# Nanobody substitutions against a Nitrospirota tetracyclin repressor-like protein

The target is a tetracyclin repressor-like C-terminal domain-containing protein from Nitrospirota.

Target sequence: MLEFGLSDPLRRGCMMTNTVMELAPHEKDIALKVSGRLQMAEEGFFQLLTRAKQEGELAKNKDPRALARVLVTMMQGTIVMIKAGTPADAVRQTAEAALSILE

Starting nanobody, numbered sequentially along the chain: DVQLVESGGGLVQPGGSLRLSCAASGRSLLLRNMGWFRQAPGKAREFVVAIDLFGLTKDAVSLEGRFTISRDNAKNTVYLQINSLRPEDTAVYYCASLKKASLFPEPFDGEYAYWGQGTLVTVSS

Folding the sequences together gives this model.
Amino acid sequence: MLEFGLSDPLRRGCMMTNTVMELAPHEKDIALKVSGRLQMAEEGFFQLLTRAKQEGELAKNKDPRALARVLVTMMQGTIVMIKAGTPADAVRQTAEAALSILE
Amino acid sequence: DVQLVESGGGLVQPGGSLRLSCAASGRSLLLRNMGWFRQAPGKAREFVVAIDLFGLTKDAVSLEGRFTISRDNAKNTVYLQINSLRPEDTAVYYCASLKKASLFPEPFDGEYAYWGQGTLVTVSS
């Protein structure tokens, strides 16, 4: 079993994905709170990618905002695939392929 | 490529604490997943703890939370804090890096492309 720290985005993302898929159509307040958490994750990725671009670890032609949005989407999709029983090696391969957009 | 150099190993008494450092050169660790592994004499290399580029961590459950990884991207350095040291923690400790970024901390040593030379920790009675 994977063990994560207190600020574990994967664990939080798993809960957010379940909430969006199961509860968000039924409650506007819940949908707004989940959307806010996804926007916070996007901002975190955006800040990381912006710094990576400034330090030369991300190519100058990459758009950190667009990439951050893709990463949030891919993280949520990965969590759905895990809950659907996708084998761990396939999930890892998908995550590696998704992160190749940073090259 | 990235070059990794561990430091901070040495002789410590049981119950003590020690902090190991892993300094990187050649490339930034900013977009890299990192891990710590160890190899005791006559044993296979085993997973200790890993961290991904987003700060998510995973540790080996058998080590009972005594090992904590952290990173300082400004210093291009990853740390291993070892608490409540026991004689069975005597080993060469290795810092390692994945070739590419990943969404998850990686516990399997076969996935790591870059390895340091290791630093020896000896716990004596």
């Amino acid at each position: 079993m994977l063990e994560f720290g207190l600020s574990d985005p994967l664990r939080r993302g798993c809960m957010m994905t379940n909430t969006v898929m199961e509860l968000a159509p039924h409650e506007k307040d819940i949908a707004l709170k989940v959307s806010g958490r996804l926007q916070m994750a996007e901002e975190g990725f955006f800040q990381l990618l912006t710094r990576a671009k400034q330090e030369g670890e991300l190519a100058k032609n990459k758009d950190p905002r667009a990439l951050a949005r893709v990463l949030v989407t891919m993280m949520q999709g990965t969590i759905v695939m895990i809950k659907a029983g996708t084998p761990a090696d396939a999930v890892r391969q998908t995550a590696e392929a998704a992160l190749s957009i940073l090259e | 490529d990235v070059q990794l150099v561990e430091s901070g190993g040495g002789l410590v008494q049981p119950g003590g604490s020690l902090r190991l450092s892993c300094a990187a050169s050649g490339r930034s660790l900013l977009l890299r997943n990192m891990g710590w592994f160890r190899q005791a004499p006559g044993k296979a290399r085993e997973f200790v703890v890993a961290i991904d580029l987003f700060g998510l961590t995973k540790d080996a459950v058998s080590l009972e939370g005594r090992f904590t990884i952290s990173r300082d991207n400004a210093k291009n350095t990853v740390y291993l804090q070892i608490n409540s040291l026991r004689p069975e923690d005597t080993a060469v400790y290795y810092c390692a890096s994945l070739k590419k970024a990943s969404l998850f901390p990686e516990p399997f040593d076969g996935e790591y492309a870059y390895w340091g030379q290791g630093t020896l920790v000896t716990v004596s009675s």

All structures and binding effects described here were computed, not measured.

## L30Q+L53M

The first candidate replaced binder L30 in CDR1 and L53 in CDR2. Neither had assignable contacts, because the starting design, the initial template, could not be placed reliably on the target.

With L30Q+L53M, the binder was predicted to bind less readily. Its placement remained uncertain, so no contact explained the decline, and the template stayed.

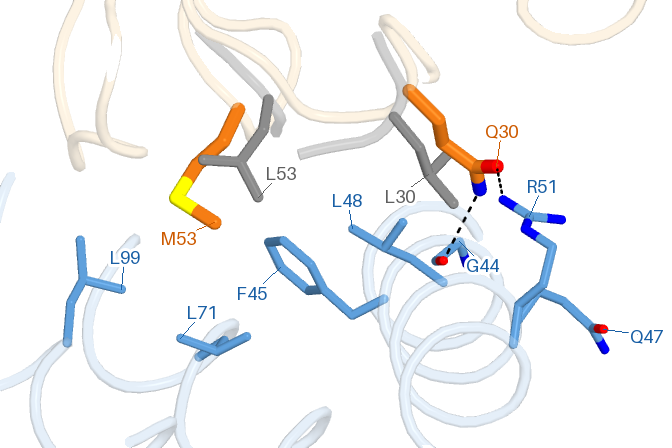
L30Q+L53M near target L48, R51 and L99, with the old binder laid onto the new pose; old side chains are gray, new ones orange and target residues blue. Here and below, any dashes link polar atoms that lie close in one sampled model; the text goes by what most predictions agree on, which may be fewer bonds.

## L31M

This substitution exchanged binder L31 in CDR1, whose contacts were also unknown, for a more flexible hydrophobic residue.

The predicted verdict was neutral. There was still no dependable pose to interpret, and L31 was retained.

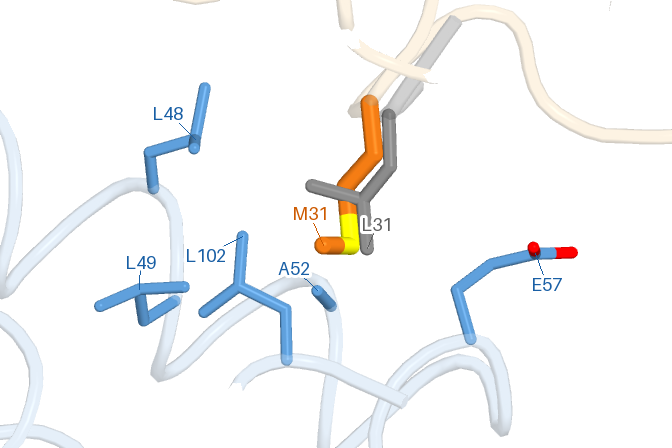
L31M with target L48, L49, A52 and E57.

## L56Y+P105W

Aromatic residues replaced binder L56 in CDR2 and P105 in CDR3, neither of which had known partners.

Predicted binding was essentially flat. The added bulk did not settle the binder into a pose, and neither substitution was kept.

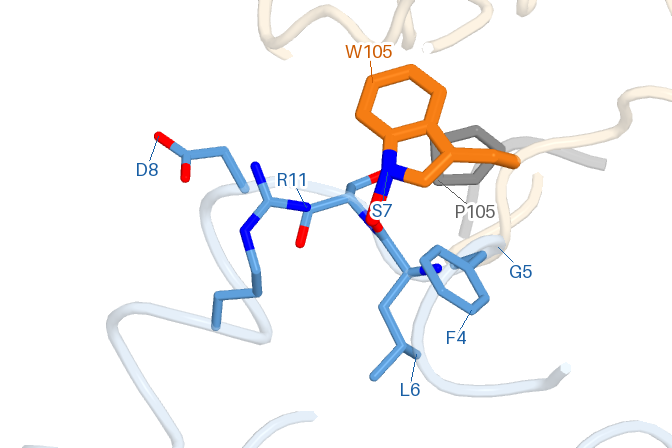
P105W with target F4, L6 and R11.

## L53M+A101I

Methionine returned at binder position 53, while the small CDR3 residue A101 became isoleucine. Neither old residue had defined contacts.

Under this variant, the modelled interaction was favoured, and a credible pose emerged. Binder I101 rested against target L102 and E103, with a backbone hydrogen bond to E103, while M53 only grazed target L48, L99 and L102. The larger hydrophobic side chain at 101 may have provided an anchor, although its effect was not isolated. This candidate became the template.

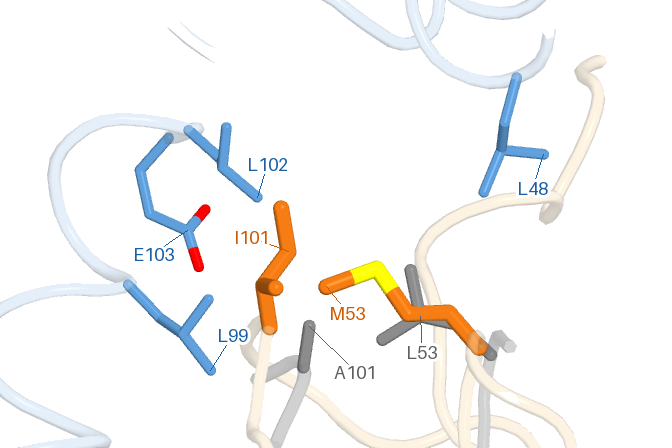
L53M+A101I with target L48, L99, L102 and E103.

## F54L

Binder F54 in CDR2, which lay against the target's helical F45, became leucine.

The binder's predicted grip tightened. L54 kept the F45 contact, although binder A74 lost a backbone hydrogen bond to target R51. A smaller hydrophobic residue may have fitted more comfortably, but the contacts did not establish why. F54L joined the template.

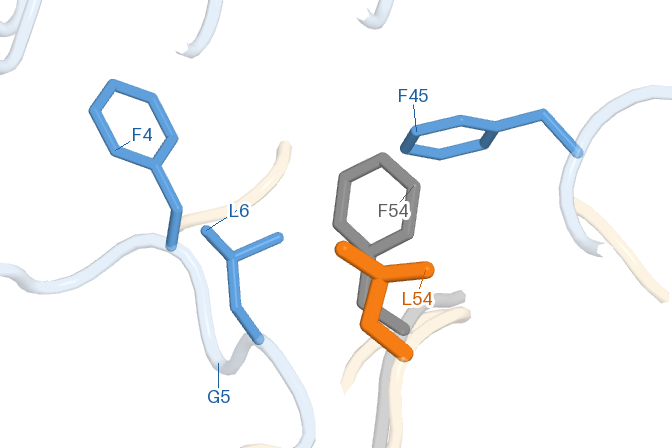
F54L with target F4, L6 and F45.

## L29F+L54V+I101K

This candidate changed binder L29, which brushed target E57; L54, which met target F45; and I101, which contacted target L102 and E103.

The binder was expected to bind far less readily, and its pose became unreliable. Shortening residue 54 and charging residue 101 could each have weakened hydrophobic packing, though L29F might also have contributed. All were discarded.

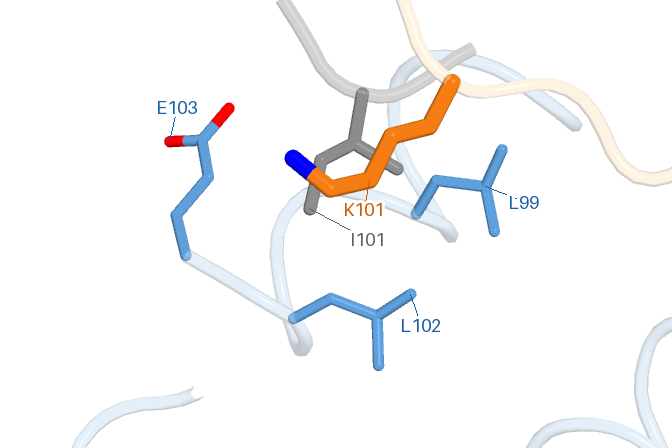
I101K with target L99, L102 and E103.

## E111Y

Binder E111 in CDR3 had no consistent contact with the target and was replaced by tyrosine.

The computed verdict was a loss. Y111 reached target R92, but the pose shifted. Binder S28, L30 and F104 gained packing against target E57, L48 and T78, respectively, while S28 and the backbones of L30 and L31 lost their hydrogen bonds to E57. The new packing apparently did not make up for those bonds, and the template was unchanged.

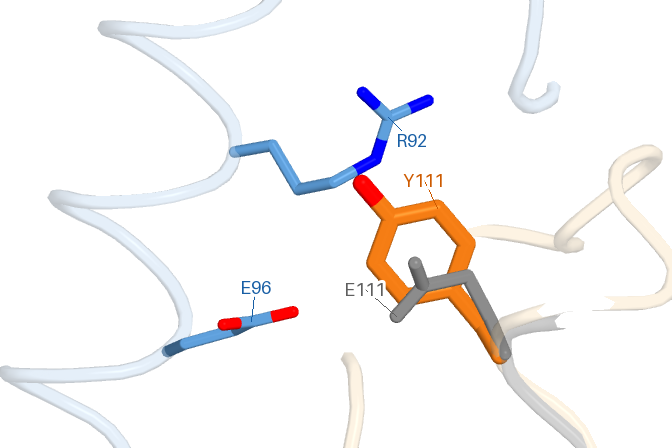
E111Y with target R92 and E96, the old binder laid onto the new pose.

## M53I

In the template, binder M53 nestled against target L48. This candidate put the β-branched isoleucine there.

Predicted binding went down. I53 still met L48, but the binder moved. Its R27 gained a salt bridge to target E57 and S28 rearranged against that residue, while L30 lost its backbone hydrogen bond to E57 and L31 left target L49. Methionine's flexibility may have let CDR1 seat better, and M53 stayed.

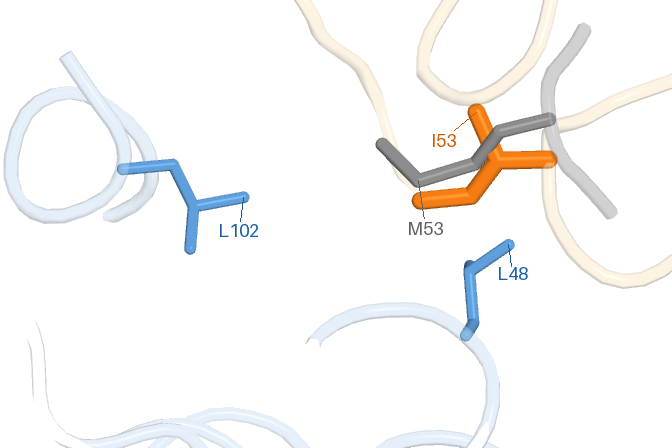
M53I with target L48 and L102.

## L30S

Binder L30 leaned on target R51 and A52, and its backbone was hydrogen-bonded to target E57. It was replaced by the small, polar serine.

The modelled interaction was disfavoured. S30 kept the backbone bond and added another hydrogen bond to E57, but gave up the packing. Binder N73 also lost its backbone bond to target R51. Covering the helix probably mattered more than extra polar bonding, and L30 was retained.

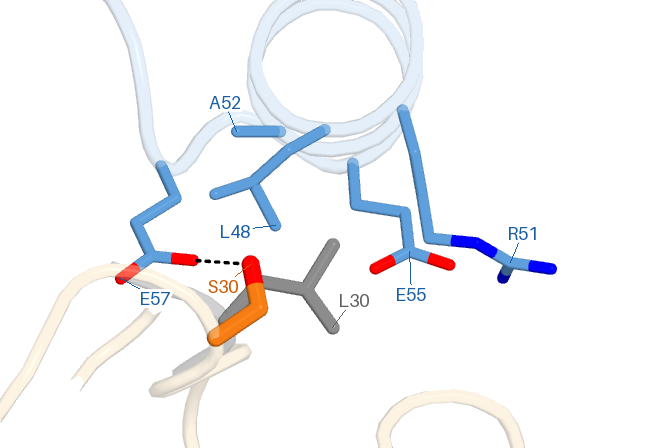
L30S with target L48, R51, A52 and E57.

## I101R+S102K

Positive charges replaced binder I101, which sat against target L102 and E103, and binder S102, which skimmed target L99.

The predicted grip loosened greatly, leaving no trustworthy pose. Nearby target glutamates might seem to invite basic residues, but this patch also carries leucines, which are poor partners for charged groups. That mismatch was a plausible cause, and the pair was dropped.

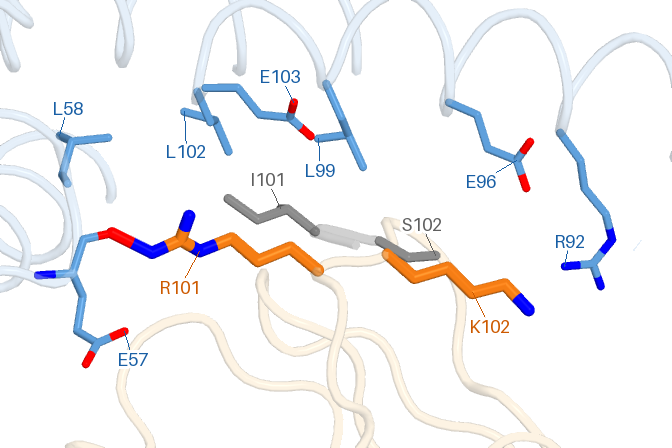
I101R+S102K with target E96, L99, L102 and E103.

## L31V+L56F+F104Y

Binder L31 contacted target L48, L49, A52 and E57, with a backbone hydrogen bond to E57. Binder L56 had no steady partner, and F104 in CDR3 lay across target R92 and A95.

With these substitutions, the binder was predicted to bind much less readily and could no longer be placed with confidence. Valine may have been too short to fill the site of L31, but the other changes could not be cleared. The template stood.

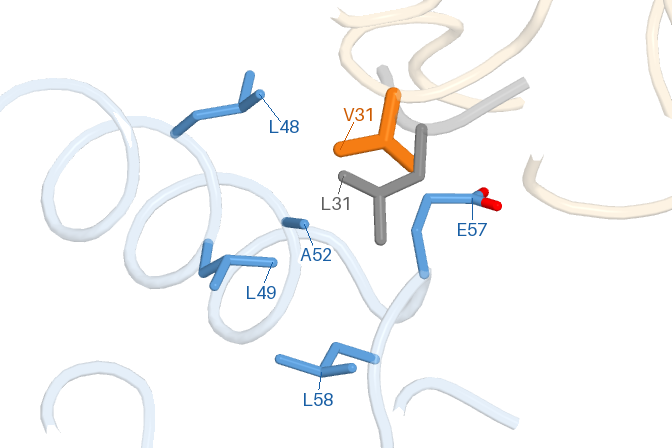
L31V with target L48, L49, A52 and E57.

## L54F+I101R

This candidate restored phenylalanine at binder position 54, beside target F45, and put arginine in place of I101, beside target L102 and E103.

The predicted verdict was a loss. F54 touched target F45, L48, L71 and L99, whereas R101 made only glancing contacts and lacked the backbone bond to E103. The pose shifted, and despite a new salt bridge from binder R27 to target E57, S28 and L30 lost hydrogen bonds there and L31 left target L49. Wider contact at position 54 may have come at the expense of CDR1, though arginine could also have been responsible. Neither change was kept.

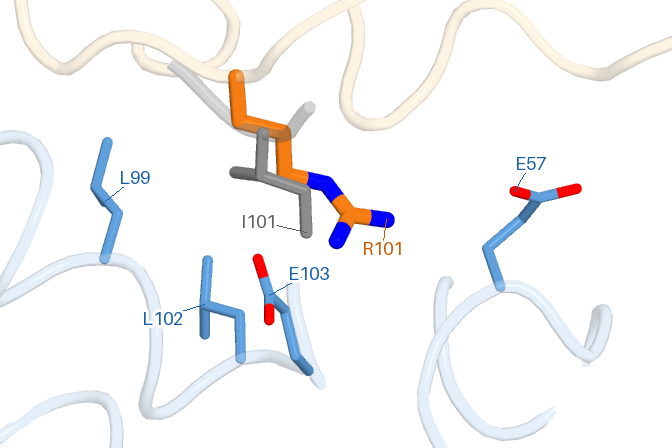
I101R with target E57, L99, L102 and E103.

## L30I+D52N+L98Q

Binder L30, against target R51 and A52, became isoleucine. Binder D52 in CDR2 and L98 in CDR3, both without steady target contacts, became amides.

Computed binding went up. I30 packed against target L48 and R51 and kept the backbone bond to E57, while N52 and Q98 made no lasting contacts. The gain came despite binder E106 approaching the like-charged target E96 and binder N73 losing its bond to R51. Better hydrophobic fit or removal of a negative charge near an acidic surface might have helped, but neither was tested alone. This became the template.

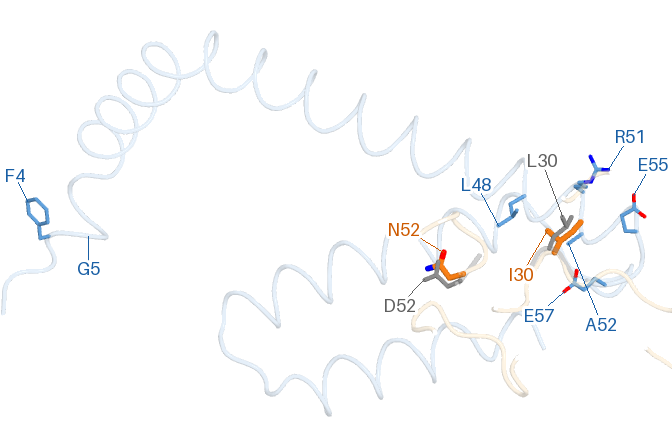
L30I+D52N with target F4, L48, R51 and E57.

## S28R+I101V

Binder S28 in CDR1 touched target E55 and hydrogen-bonded to E57, while I101 met target L102 and E103. They became arginine and valine, respectively.

The interaction was predicted to be disfavoured. R28 barely reached either glutamate and lost the hydrogen bond, whereas V101 preserved isoleucine's contacts. This suggested that a short hydrogen-bonding residue suited position 28 better, although valine's smaller surface could also have mattered. Both were set aside.

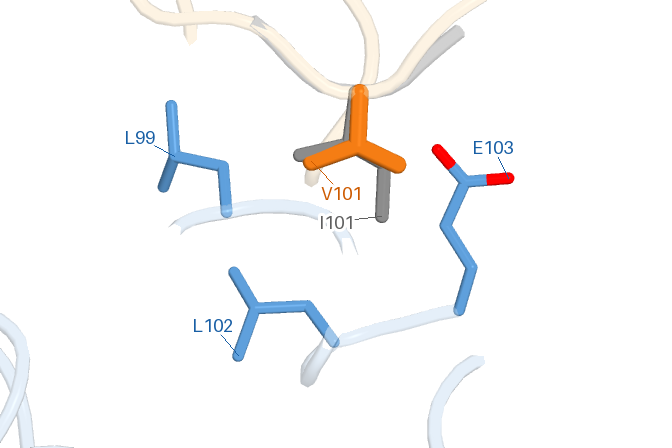
I101V with target L99, L102 and E103, the old binder laid onto the new pose.

## K100L+L103V+F104L

In CDR3, binder K100 formed a salt bridge with target E96, L103 rested on target L99, and F104 covered target R92 and A95. All were changed together.

The modelled grip loosened sharply. L100 could not form the salt bridge and only brushed target E103, while L104 kept just a faint contact with R92. V103 still met L99, and I101 gained contact with it. Losing both a charge pair and a broad aromatic surface probably explained the drop, and the template was kept.

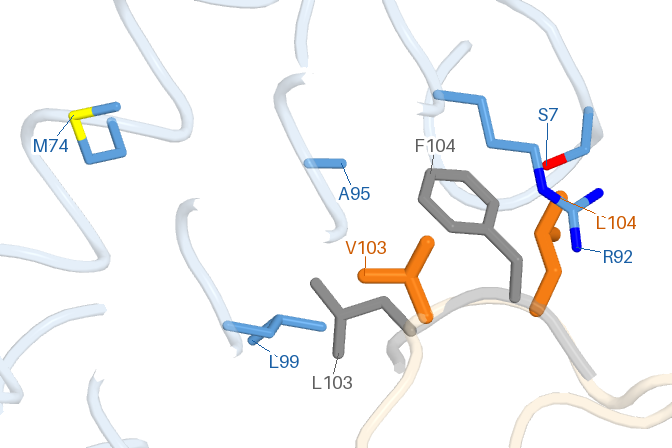
L103V+F104L with target R92, A95 and L99.

## N33I+L56S+E111Y

This candidate changed binder N33 in CDR1, L56 in CDR2 and E111 in CDR3, none of which touched the target consistently.

The binder was predicted to bind more readily. S56 settled against F4 in a target loop, and binder F104 extended its packing to target E96. I33 and Y111 had no steady contacts. E111Y had been unfavourable alone in an earlier template, so either its effect depended on context or the other substitutions outweighed it. All were carried forward.

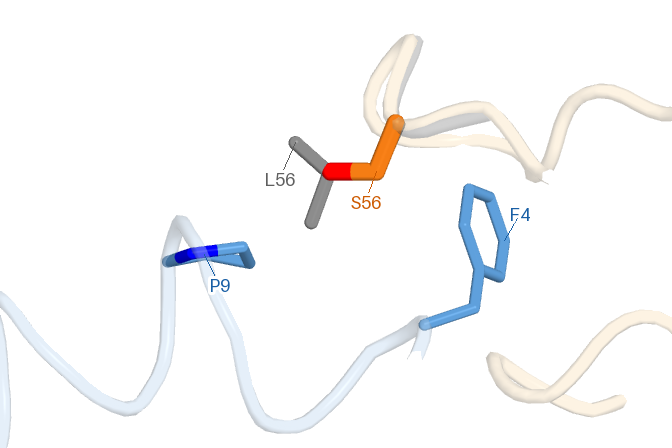
L56S with target F4 and P9, the old binder laid onto the new pose.

## The resulting design

That last candidate was the best overall, carrying L30I+N33I+D52N+L53M+F54L+L56S+L98Q+A101I+E111Y. Its predicted binding was far better than the starting design's, although the modelled interface was only moderately confident.

Final sequence: DVQLVESGGGLVQPGGSLRLSCAASGRSLILRIMGWFRQAPGKAREFVVAINMLGSTKDAVSLEGRFTISRDNAKNTVYLQINSLRPEDTAVYYCASQKKISLFPEPFDGYYAYWGQGTLVTVSS

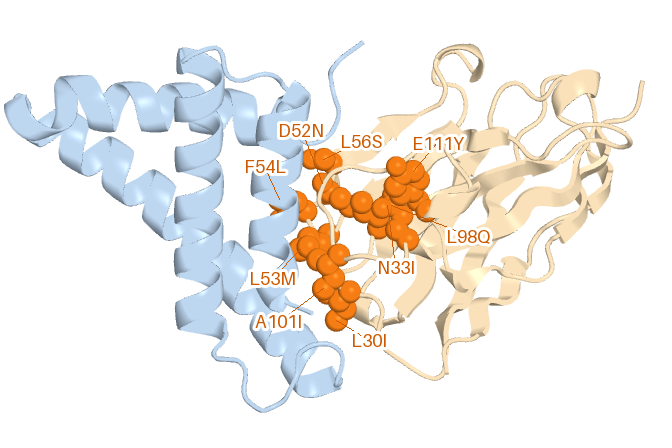
The final complex, with the target pale blue, the binder pale orange and side chains that differ from the start as orange spheres.

## What this target wants from a binder

The predictions favoured hydrophobic cover for the target helix bearing F45, L48, L49 and A52. Binder I30, L31, M53 and L54 supplied it, and shape mattered: methionine outperformed isoleucine at 53, and leucine outperformed phenylalanine at 54.

On the target helix running from R92 to L102, the favoured arrangement was aliphatic residues at binder positions 101 and 103 and an aromatic one at 104. Polar contacts bordered this packing. In the final model, binder S28 and the backbones of I30 and L31 hydrogen-bonded to target E57, and binder R32 formed salt bridges with target E57 and E103. Binder S102 hydrogen-bonded to target E96, and binder E106 paired with target R92.

The predictions argued against serine at binder position 30 and against changes that pulled CDR1 from its hydrogen bonds to E57. Candidates with a basic residue at 101, arginine at 28, or leucines at 100 and 104 also fared worse, though each carried accompanying changes. Overall, the models favoured preserving close packing and existing hydrogen bonds over adding positive charge to meet the target's glutamates.